# Mutating an antibody against a GA module-containing protein

The target is a GA module-containing protein from Bacillales, possibly a single domain of it: DLDHARQALTPDKASLQTAKTQLEQSINQPTDTTGMTTASLNAYNQKLQAARQKLTEINQVLNGNPTVQNINDKVTEANQAKDQLNTARQGLTLDKQPALTSLHGASNLSQAQQNNYTQQINAAQNHA

The starting antibody Fv, with its heavy chain (HC) and light chain (LC) each numbered sequentially: VH: EVQLVESGGGLVQPGRSLRLSCAASGFTISSYAMHWARQVPGKGLEWVSGISWYGDRTEYADSVKGRFAMSRDNAKNSLYLEMNSLRTEDTALYYCAKDIQNRRSVLYYGMDVWGQGTTVTVSS VL: DIQMTQSPSSLSASVGDRVTITCRASQSILSYLSWYQQKPGKAPKLLINSASKLQSGVPPWFSGSGSGTDFTLTISSLQPEDFATYYCQQSFLYPWTFGQGTKVEIK

Predicted structure:
């Protein structure tokens, strides 16, 4: 009927507000980047910049008169930016090279000791 | 002691080019985002350009995009600004600056060390 | 581009006064806001980053507050060395932008 059709066409800003809040939370999530590789930090910072740009776009939509499709598209884009940022954050990788370089420079270690410490360094967790 | 020293300023005619240099000491510039800013006498500060600590990606103010090119030479611990097609509006004191943002902490920003600046005058 | 508007453009104050300077962004910048102090003939000095985080060596009578679009720098008891021009600056999106400055002068 016509009333259901009109309700289906009514923009739902609440879903975009929710997606916005979740994106803001990801952007502001405390993240310890100490000791991470340049490549993983590069990837993370690129997604952080993209997420900030998406947040500006979301605010522009919310402050205007969006269509249902504008809202739905922006919700999808917000969730994608959030997921990409979260994935890049999880991809942060501890740079083990300084420890390996120090180990290989130690002249008083046997080969077996060097192999054992190398395995320990390589097994180290980047973090939970 | 952490220090930045700019050089290369001078008097040039409109349409000409100039290259600014910034020598850093007391820290390694490859670990930090770095910036150029400028200030017209009697007026406020204007951010000119920035270069990331990752991938050496550069960004520019709209007023200089396409004319200025920022770069760094990590081996020389130095930062550069190539300024082409100079206009009278580019006349200013140019500062280089170090950001607190670095490869170990990417959420914090702020230009915490500045040089004393080098003056560029673009006049006929 | 994100415009940063400071208020007032200038003010006169006496030693010991409480001074408040405001900065408004043309869109939300979350807390990506820095405050700088600049004295004549000197380079700017970073006072506060992230809206409220005081830099090492900055006197405790400086404080910052705000998020989103509205930010405040407060000097709780103005000292003789605090007469200067103050700038806010957003680092949320490129290009980075400064406010036009607030000059604090001796009454």
């Amino acid at each position: 009927d016509l009333d259901h059709a009109r309700q289906a066409l009514t923009p739902d800003k609440a879903s975009l507000q929710t997606a916005k809040t979740q994106l803001e939370q990801s952007i502001n999530q405390p993240t310890d980047t100490t000791g991470m590789t340049t490549a993983s930090l590069n990837a993370y910072n690129q997604k952080l910049q993209a997420a900030r740009q998406k947040l500006t776009e979301i605010n522009q939509v919310l402050n205007g008169n969006p269509t249902v499709q504008n809202i739905n598209d922006k919700v999808t884009e917000a969730n994608q930016a959030k997921d990409q940022l979260n994935t890049a954050r999880q991809g942060l990788t501890l740079d083990k090279q300084p420890a390996l370089t120090s180990l290989h420079g130690a002249s008083n270690l046997s080969q077996a000791q060097q192999n054992n410490y190398t395995q320990q360094i390589n097994a180290a967790q980047n973090h939970a | 002691e952490v220090q930045l020293v700019e050089s290369g300023g001078g008097l040039v005619q409109p349409g000409r080019s100039l290259r600014l240099s910034c020598a850093a000491s007391g820290f390694t510039i490859s670990s930090y985002a770095m910036h150029w800013a400028r200030q017209v006498p009697g007026k406020g500060l204007e951010w000119v350009s920035g270069i990331s600590w990752y991938g050496d990606r550069t960004e520019y103010a709209d007023s200089v995009k396409g004319r200025f090119a920022m770069s760094r030479d990590n081996a020389k611990n130095s930062l550069y600004l190539e300024m082409n097609s100079l206009r009278t509006e580019d006349t200013a004191l140019y500062y280089c600056a170090k950001d607190i943002q670095n490869r170990r902490s990417v959420l914090y920003y702020g230009m915490d060390v500045w040089g004393q600046g080098t003056t560029v005058t673009v006049s006929s | 581009d994100i415009q940063m508007t400071q208020s007032p453009s200038s003010l006169s104050a006496s030693v010991g006064d409480r001074v408040t300077i405001t900065c408004r962004a043309s869109q939300s910048i979350l807390s990506y806001l820095s405050w700088y102090q600049q004295k004549p003939g000197k380079a700017p000095k970073l006072l506060i980053n992230s809206a409220s985080k005081l830099q090492s060596g900055v006197p405790p009578w400086f404080s910052g507050s705000g998020s989103g679009t509205d930010f405040t720098l407060t000097i709780s008891s103005l000292q003789p060395e605090d007469f200067a021009t103050y700038y806010c600056q957003q680092s949320f999106l490129y290009p980075w932008t400064f406010g036009q400055g607030t000059k604090v002068e001796i009454k």

All structures and binding effects described here are computed, not measured.

## Round 1: HC R57Y

HC R57, in CDR-H2, only grazes target N42 and Q46. Can tyrosine do more there?

The mutation is predicted to be highly deleterious, and the variant has no reliable pose. Such light contacts do not explain so large a loss.

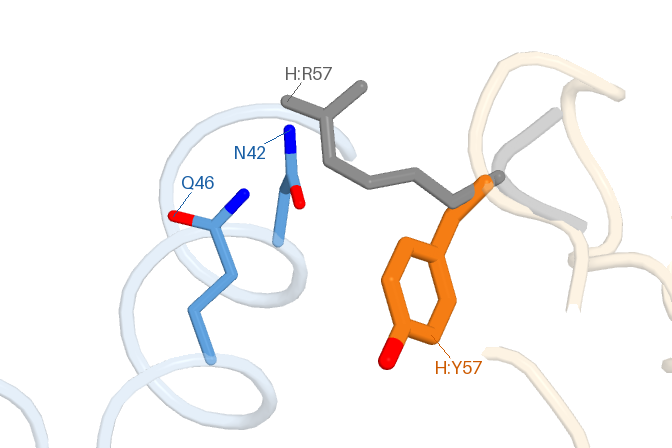
HC R57Y overlaid on the baseline pose near target N42 and Q46, with the old side chain gray, the new one orange and target residues blue. Here and below, any dashes link polar atoms that lie close in one sampled model; only those that persist from model to model count as bonds in the text.

## Round 2: HC R57Y/V106I

HC V106, in CDR-H3, rests against target T33 and Y44. What if it grows to isoleucine while HC R57, at the edge of the contact, again becomes tyrosine?

The pair is expected to hurt, though less than R57Y alone. Isoleucine may offset some of the damage, but no dependable pose shows how.

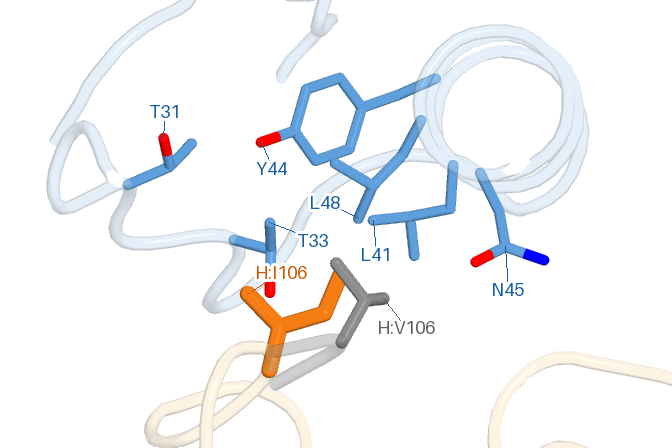
HC V106I near target T33, Y44, N45 and L48.

## Round 3: HC Y54Q

HC Y54, in CDR-H2, lies against target N42 and N45 and hydrogen-bonds to N45. Can glutamine, also a hydrogen bonder, stand in?

The modelled interaction gets much weaker, and the placement becomes uncertain. A flexible amide probably cannot replace the broad ring resting on this helix.

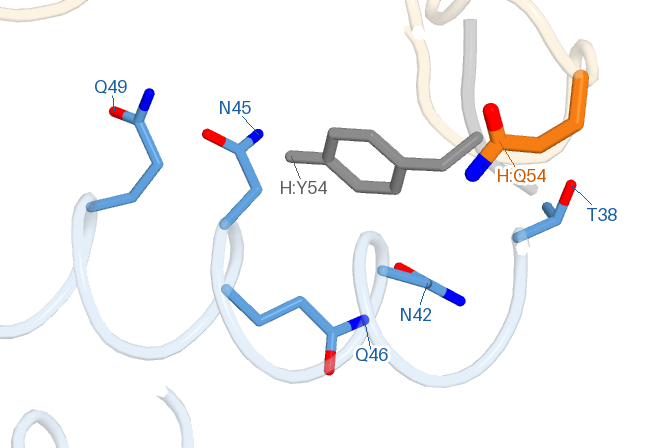
HC Y54Q overlaid on the baseline pose near target N42 and N45.

## Round 4: HC Y109F / LC Y94F

HC Y109 both leans on and hydrogen-bonds to target R52, while LC Y94 brushes target Q49. Can both tyrosines spare their hydroxyls?

Removing them is predicted to be very damaging, leaving no trustworthy pose. Losing the bond to R52 is a plausible cause, though neither mutation is tried alone.

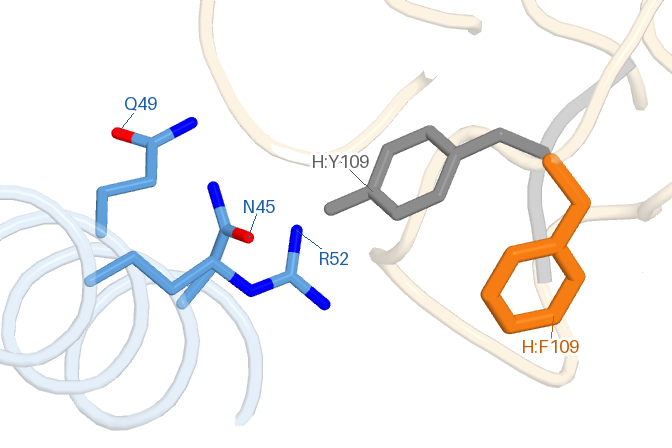
HC Y109F near target N45, Q49 and R52.

## Round 5: HC L107G/Y109D

HC L107 sits loosely against target I27, Q29, T31, Y44 and L48, and HC Y109 holds target R52. How do glycine at the first position and aspartate at the second fare?

The modelled interaction gets weaker, with no settled pose. Aspartate could in principle pair with arginine, but it is short and has no ring, and glycine may also loosen the loop.

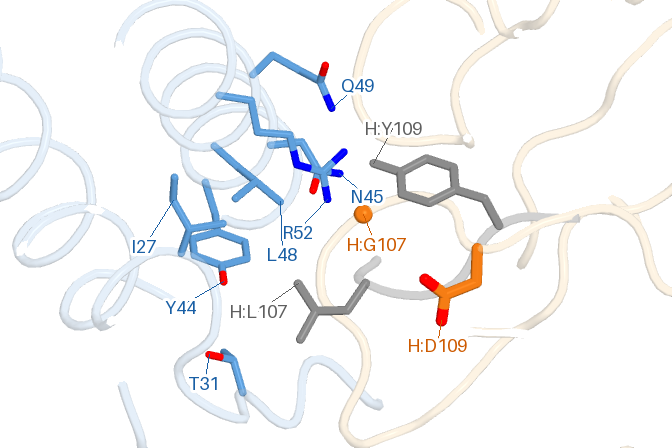
HC L107G/Y109D near target I27, T31, Y44 and R52.

## Round 6: HC R103G

HC R103, in CDR-H3, hydrogen-bonds to target T38. Is its side chain dispensable?

Glycine is expected to hurt badly, and the complex cannot be modelled with confidence. Arginine's long reach to T38 may anchor the loop.

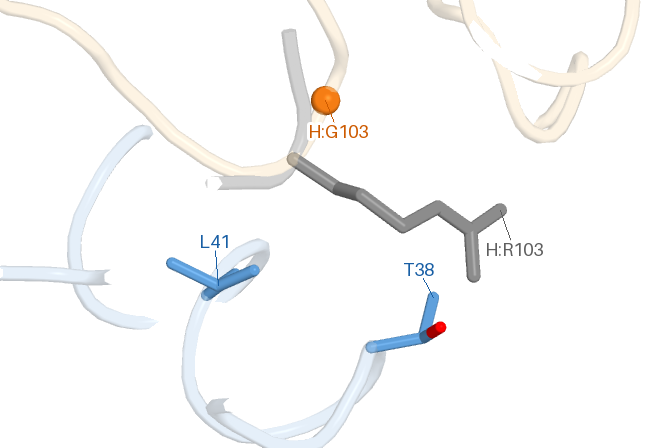
HC R103G near target T38 and L41.

## Round 7: HC V106S/L107I

HC V106 contacts target T33 and Y44, and HC L107 lightly touches the target's I27–T31 stretch, Y44 and L48. What do serine and isoleucine make of these places?

Together they are predicted to be deleterious, and the pose is unresolved. Serine gives up nonpolar surface beside Y44, which may matter, but its effect cannot be separated from isoleucine's.

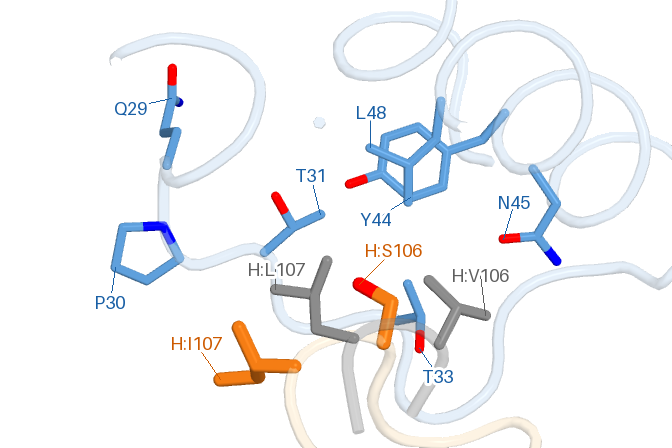
HC V106S/L107I near target T31, T33, Y44 and L48.

## Round 8: LC F92Y

LC F92, in CDR-L3, nestles against target R52 and L55. Is there room for an added hydroxyl?

Tyrosine is predicted to be severely damaging and yields no reliable pose. The site may be too snug or too nonpolar for that extra group.

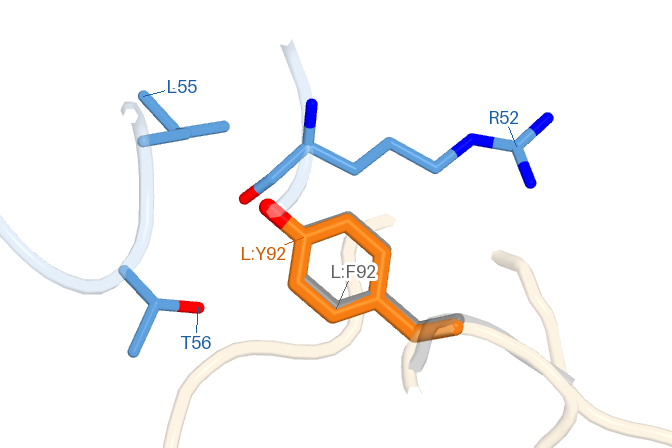
LC F92Y overlaid on the baseline pose near target R52 and L55.

## Round 9: HC R103H / LC F92T

HC R103 bonds to target T38, and LC F92 covers target R52 and L55. Can the smaller histidine and threonine take over?

The modelled interaction weakens sharply, with no convincing placement. Histidine may fall short of T38, and threonine lacks the ring, so either could be responsible.

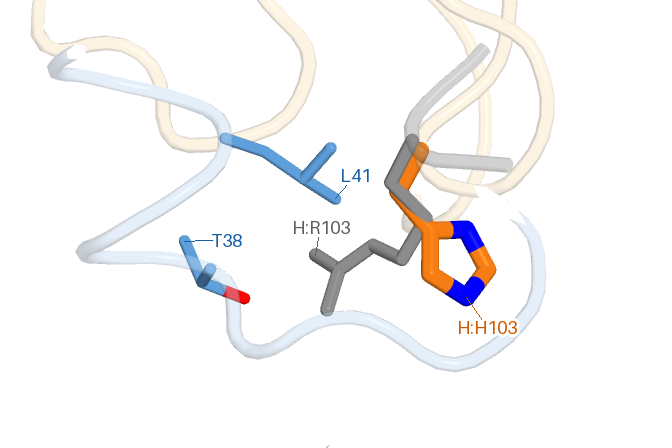
HC R103H overlaid on the baseline pose near target T38 and L41.

## Round 10: HC S105G / LC F92W

HC S105 just reaches target T33, while LC F92 presses on target R52 and L55. What follows from trimming the first to glycine and enlarging the second to tryptophan?

This combination is expected to hurt greatly, and its pose is uncertain. Tryptophan may crowd the site, as tyrosine might, though a more flexible CDR-H3 could also contribute.

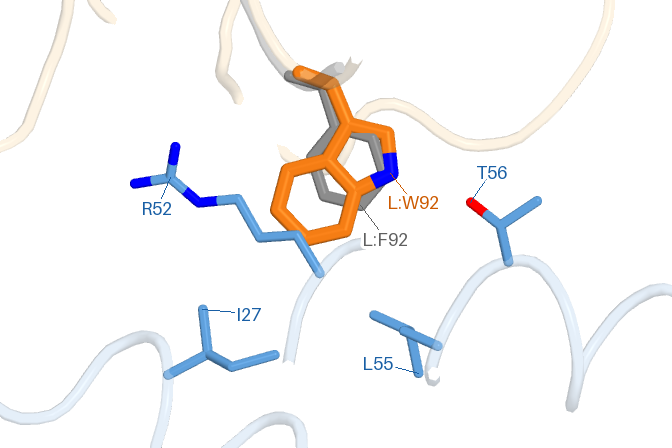
LC F92W overlaid on the baseline pose near target R52 and L55.

## Round 11: HC R104L

HC R104 hydrogen-bonds to target T33 through its backbone and lies against T34. With the bond coming from the main chain, will leucine serve?

The swap is predicted to be deleterious, and no dependable pose emerges. A greasy side chain may be a poor match for this polar target loop.

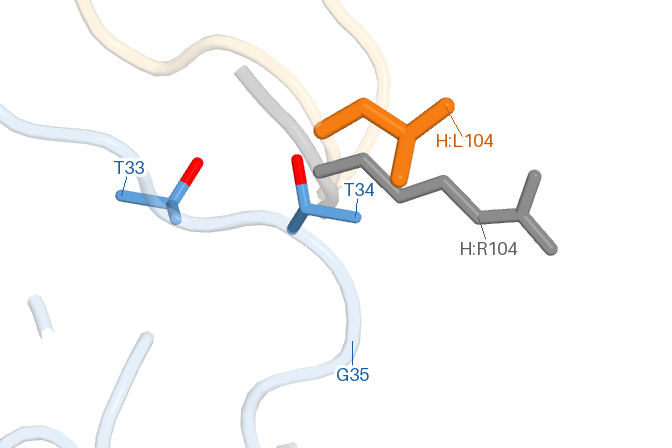
HC R104L near target T33, T34 and G35.

## Round 12: HC R103D

Aspartate can also hydrogen-bond to threonine. Can it replace HC R103 as the partner of target T38?

The modelled interaction gets far weaker, without a credible pose. Glycine, histidine and aspartate are all shorter than arginine and lack its firm positive charge, so reach or charge may be the requirement.

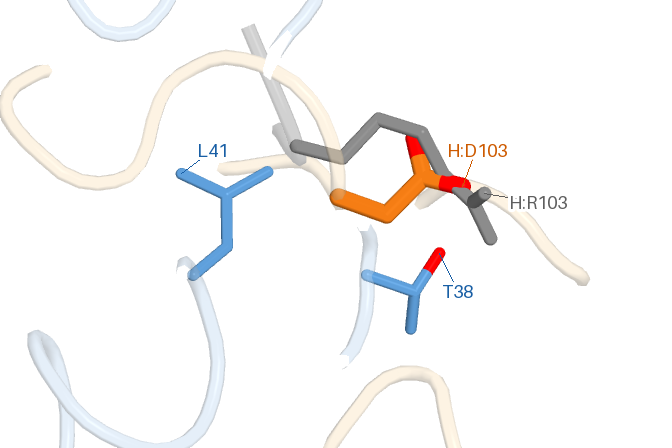
HC R103D near target T38 and L41.

## Round 13: HC L107Q

HC L107 makes only glancing contact with target I27, Q29, T31, Y44 and L48. What happens with polar glutamine there?

The mutation is predicted to be highly advantageous, and it becomes the baseline. HC Q107 hydrogen-bonds to the backbone of target I27, Q29 and T31. Elsewhere, HC R104 gains a backbone-to-backbone bond with target T33, and the LC F92 backbone bonds to target R52.

The target's helix gives way to a loop here, which can leave main-chain groups available. An amide probably satisfies them as leucine, isoleucine and glycine side chains cannot.

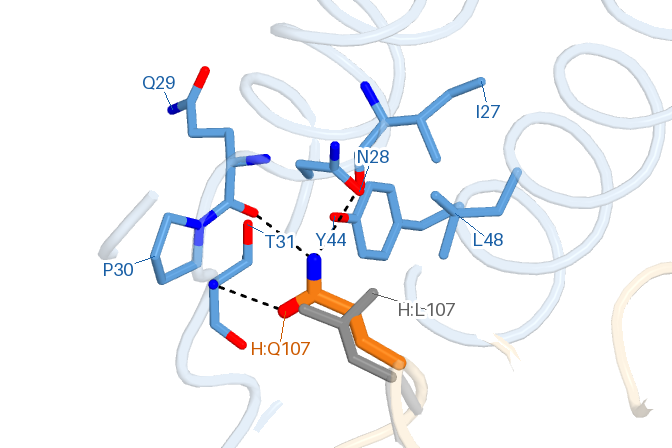
HC L107Q near target I27, Q29, P30 and T31.

## Round 14: LC F92D/Y94H

In the baseline carrying HC Q107, LC F92 contacts target R52 and L55 and bonds to R52 through its backbone, while LC Y94 skims target Q49. Do aspartate and histidine suit these spots?

They are predicted to be strongly deleterious, with no reliable pose, so the baseline stands. Aspartate offers R52 an opposite charge but is a poor neighbor for L55. Histidine's share of the loss is unknown.

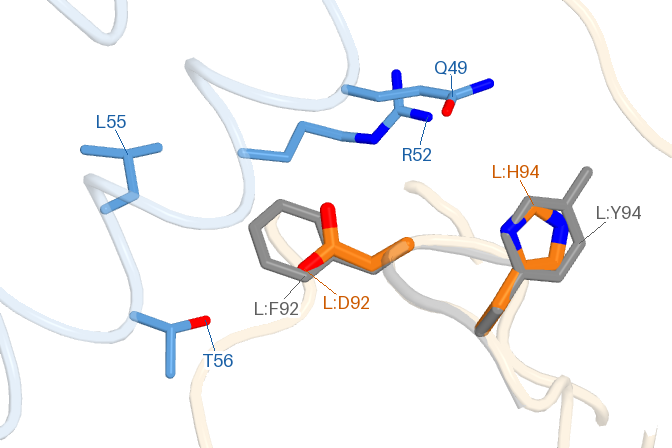
LC F92D/Y94H overlaid on the baseline pose near target Q49, R52 and L55.

## Round 15: HC R104N/V106I

HC R104 holds target T33 through backbone bonds and rests on T34, while HC V106 now leans on target Y44 alone. What do asparagine and isoleucine bring?

The modelled interaction gets stronger, and both mutations are kept. HC N104 preserves arginine's contacts, and HC I106 spreads across target Y44, N45 and L48. Asparagine may suit the polar loop better than leucine does, and isoleucine's extra carbon likely fills space along the helix, but this round cannot divide the credit.

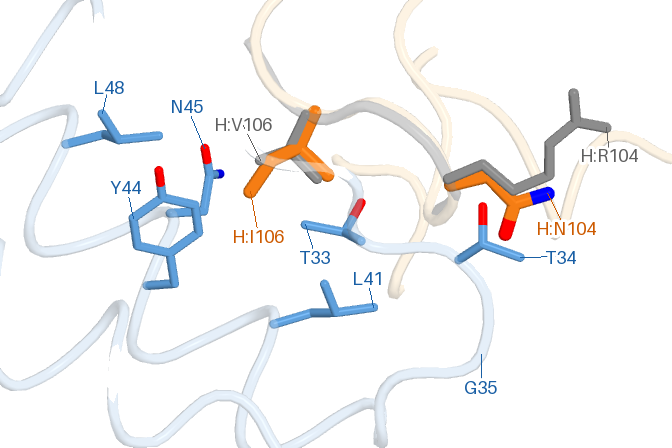
HC R104N/V106I near target T33, T34, Y44, N45 and L48.

## The resulting design

The best design carries HC R104N/V106I/L107Q. It has a confidently modelled interface and is predicted to bind far better than the starting antibody.

Its sequence is: VH: EVQLVESGGGLVQPGRSLRLSCAASGFTISSYAMHWARQVPGKGLEWVSGISWYGDRTEYADSVKGRFAMSRDNAKNSLYLEMNSLRTEDTALYYCAKDIQNRNSIQYYGMDVWGQGTTVTVSS VL: DIQMTQSPSSLSASVGDRVTITCRASQSILSYLSWYQQKPGKAPKLLINSASKLQSGVPPWFSGSGSGTDFTLTISSLQPEDFATYYCQQSFLYPWTFGQGTKVEIK

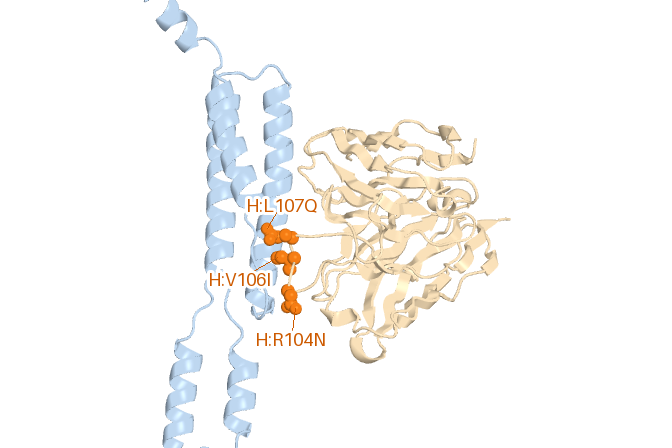
The whole final complex, with the target pale blue, the binder pale orange and the side chains that differ from the start as orange spheres.

## What this target wants

Along the target's Q29–M36 loop, the predictions favor hydrogen bonding, much of it involving backbone. Glutamine at HC 107 is the clearest gain, and in the final model it bonds to the main chain of target Q29 and T31. HC 104 appears to suit a polar residue such as asparagine, with its backbone paired to target T33. HC 103 favors arginine, which reaches target T38 and the M36 backbone and lies against L41.

On the helices, the predictions favor close packing: isoleucine at HC 106 against target Y44, N45 and L48, tyrosine at HC 54 on target N42, and phenylalanine at LC 92 on target R52 and L55. Tyrosine at HC 109 keeps a hydrogen bond to R52. HC W53 and LC Q27, L30, Y32 and L93 also contribute contacts, but their alternatives are untested.

The predictions argue against shortening HC R103, placing leucine at HC 104 or tyrosine at HC 57, and removing the ring at HC 54. They also disfavor every variant that alters LC F92 or HC Y109, including those offering aspartate to target R52, although most of these carry a second mutation.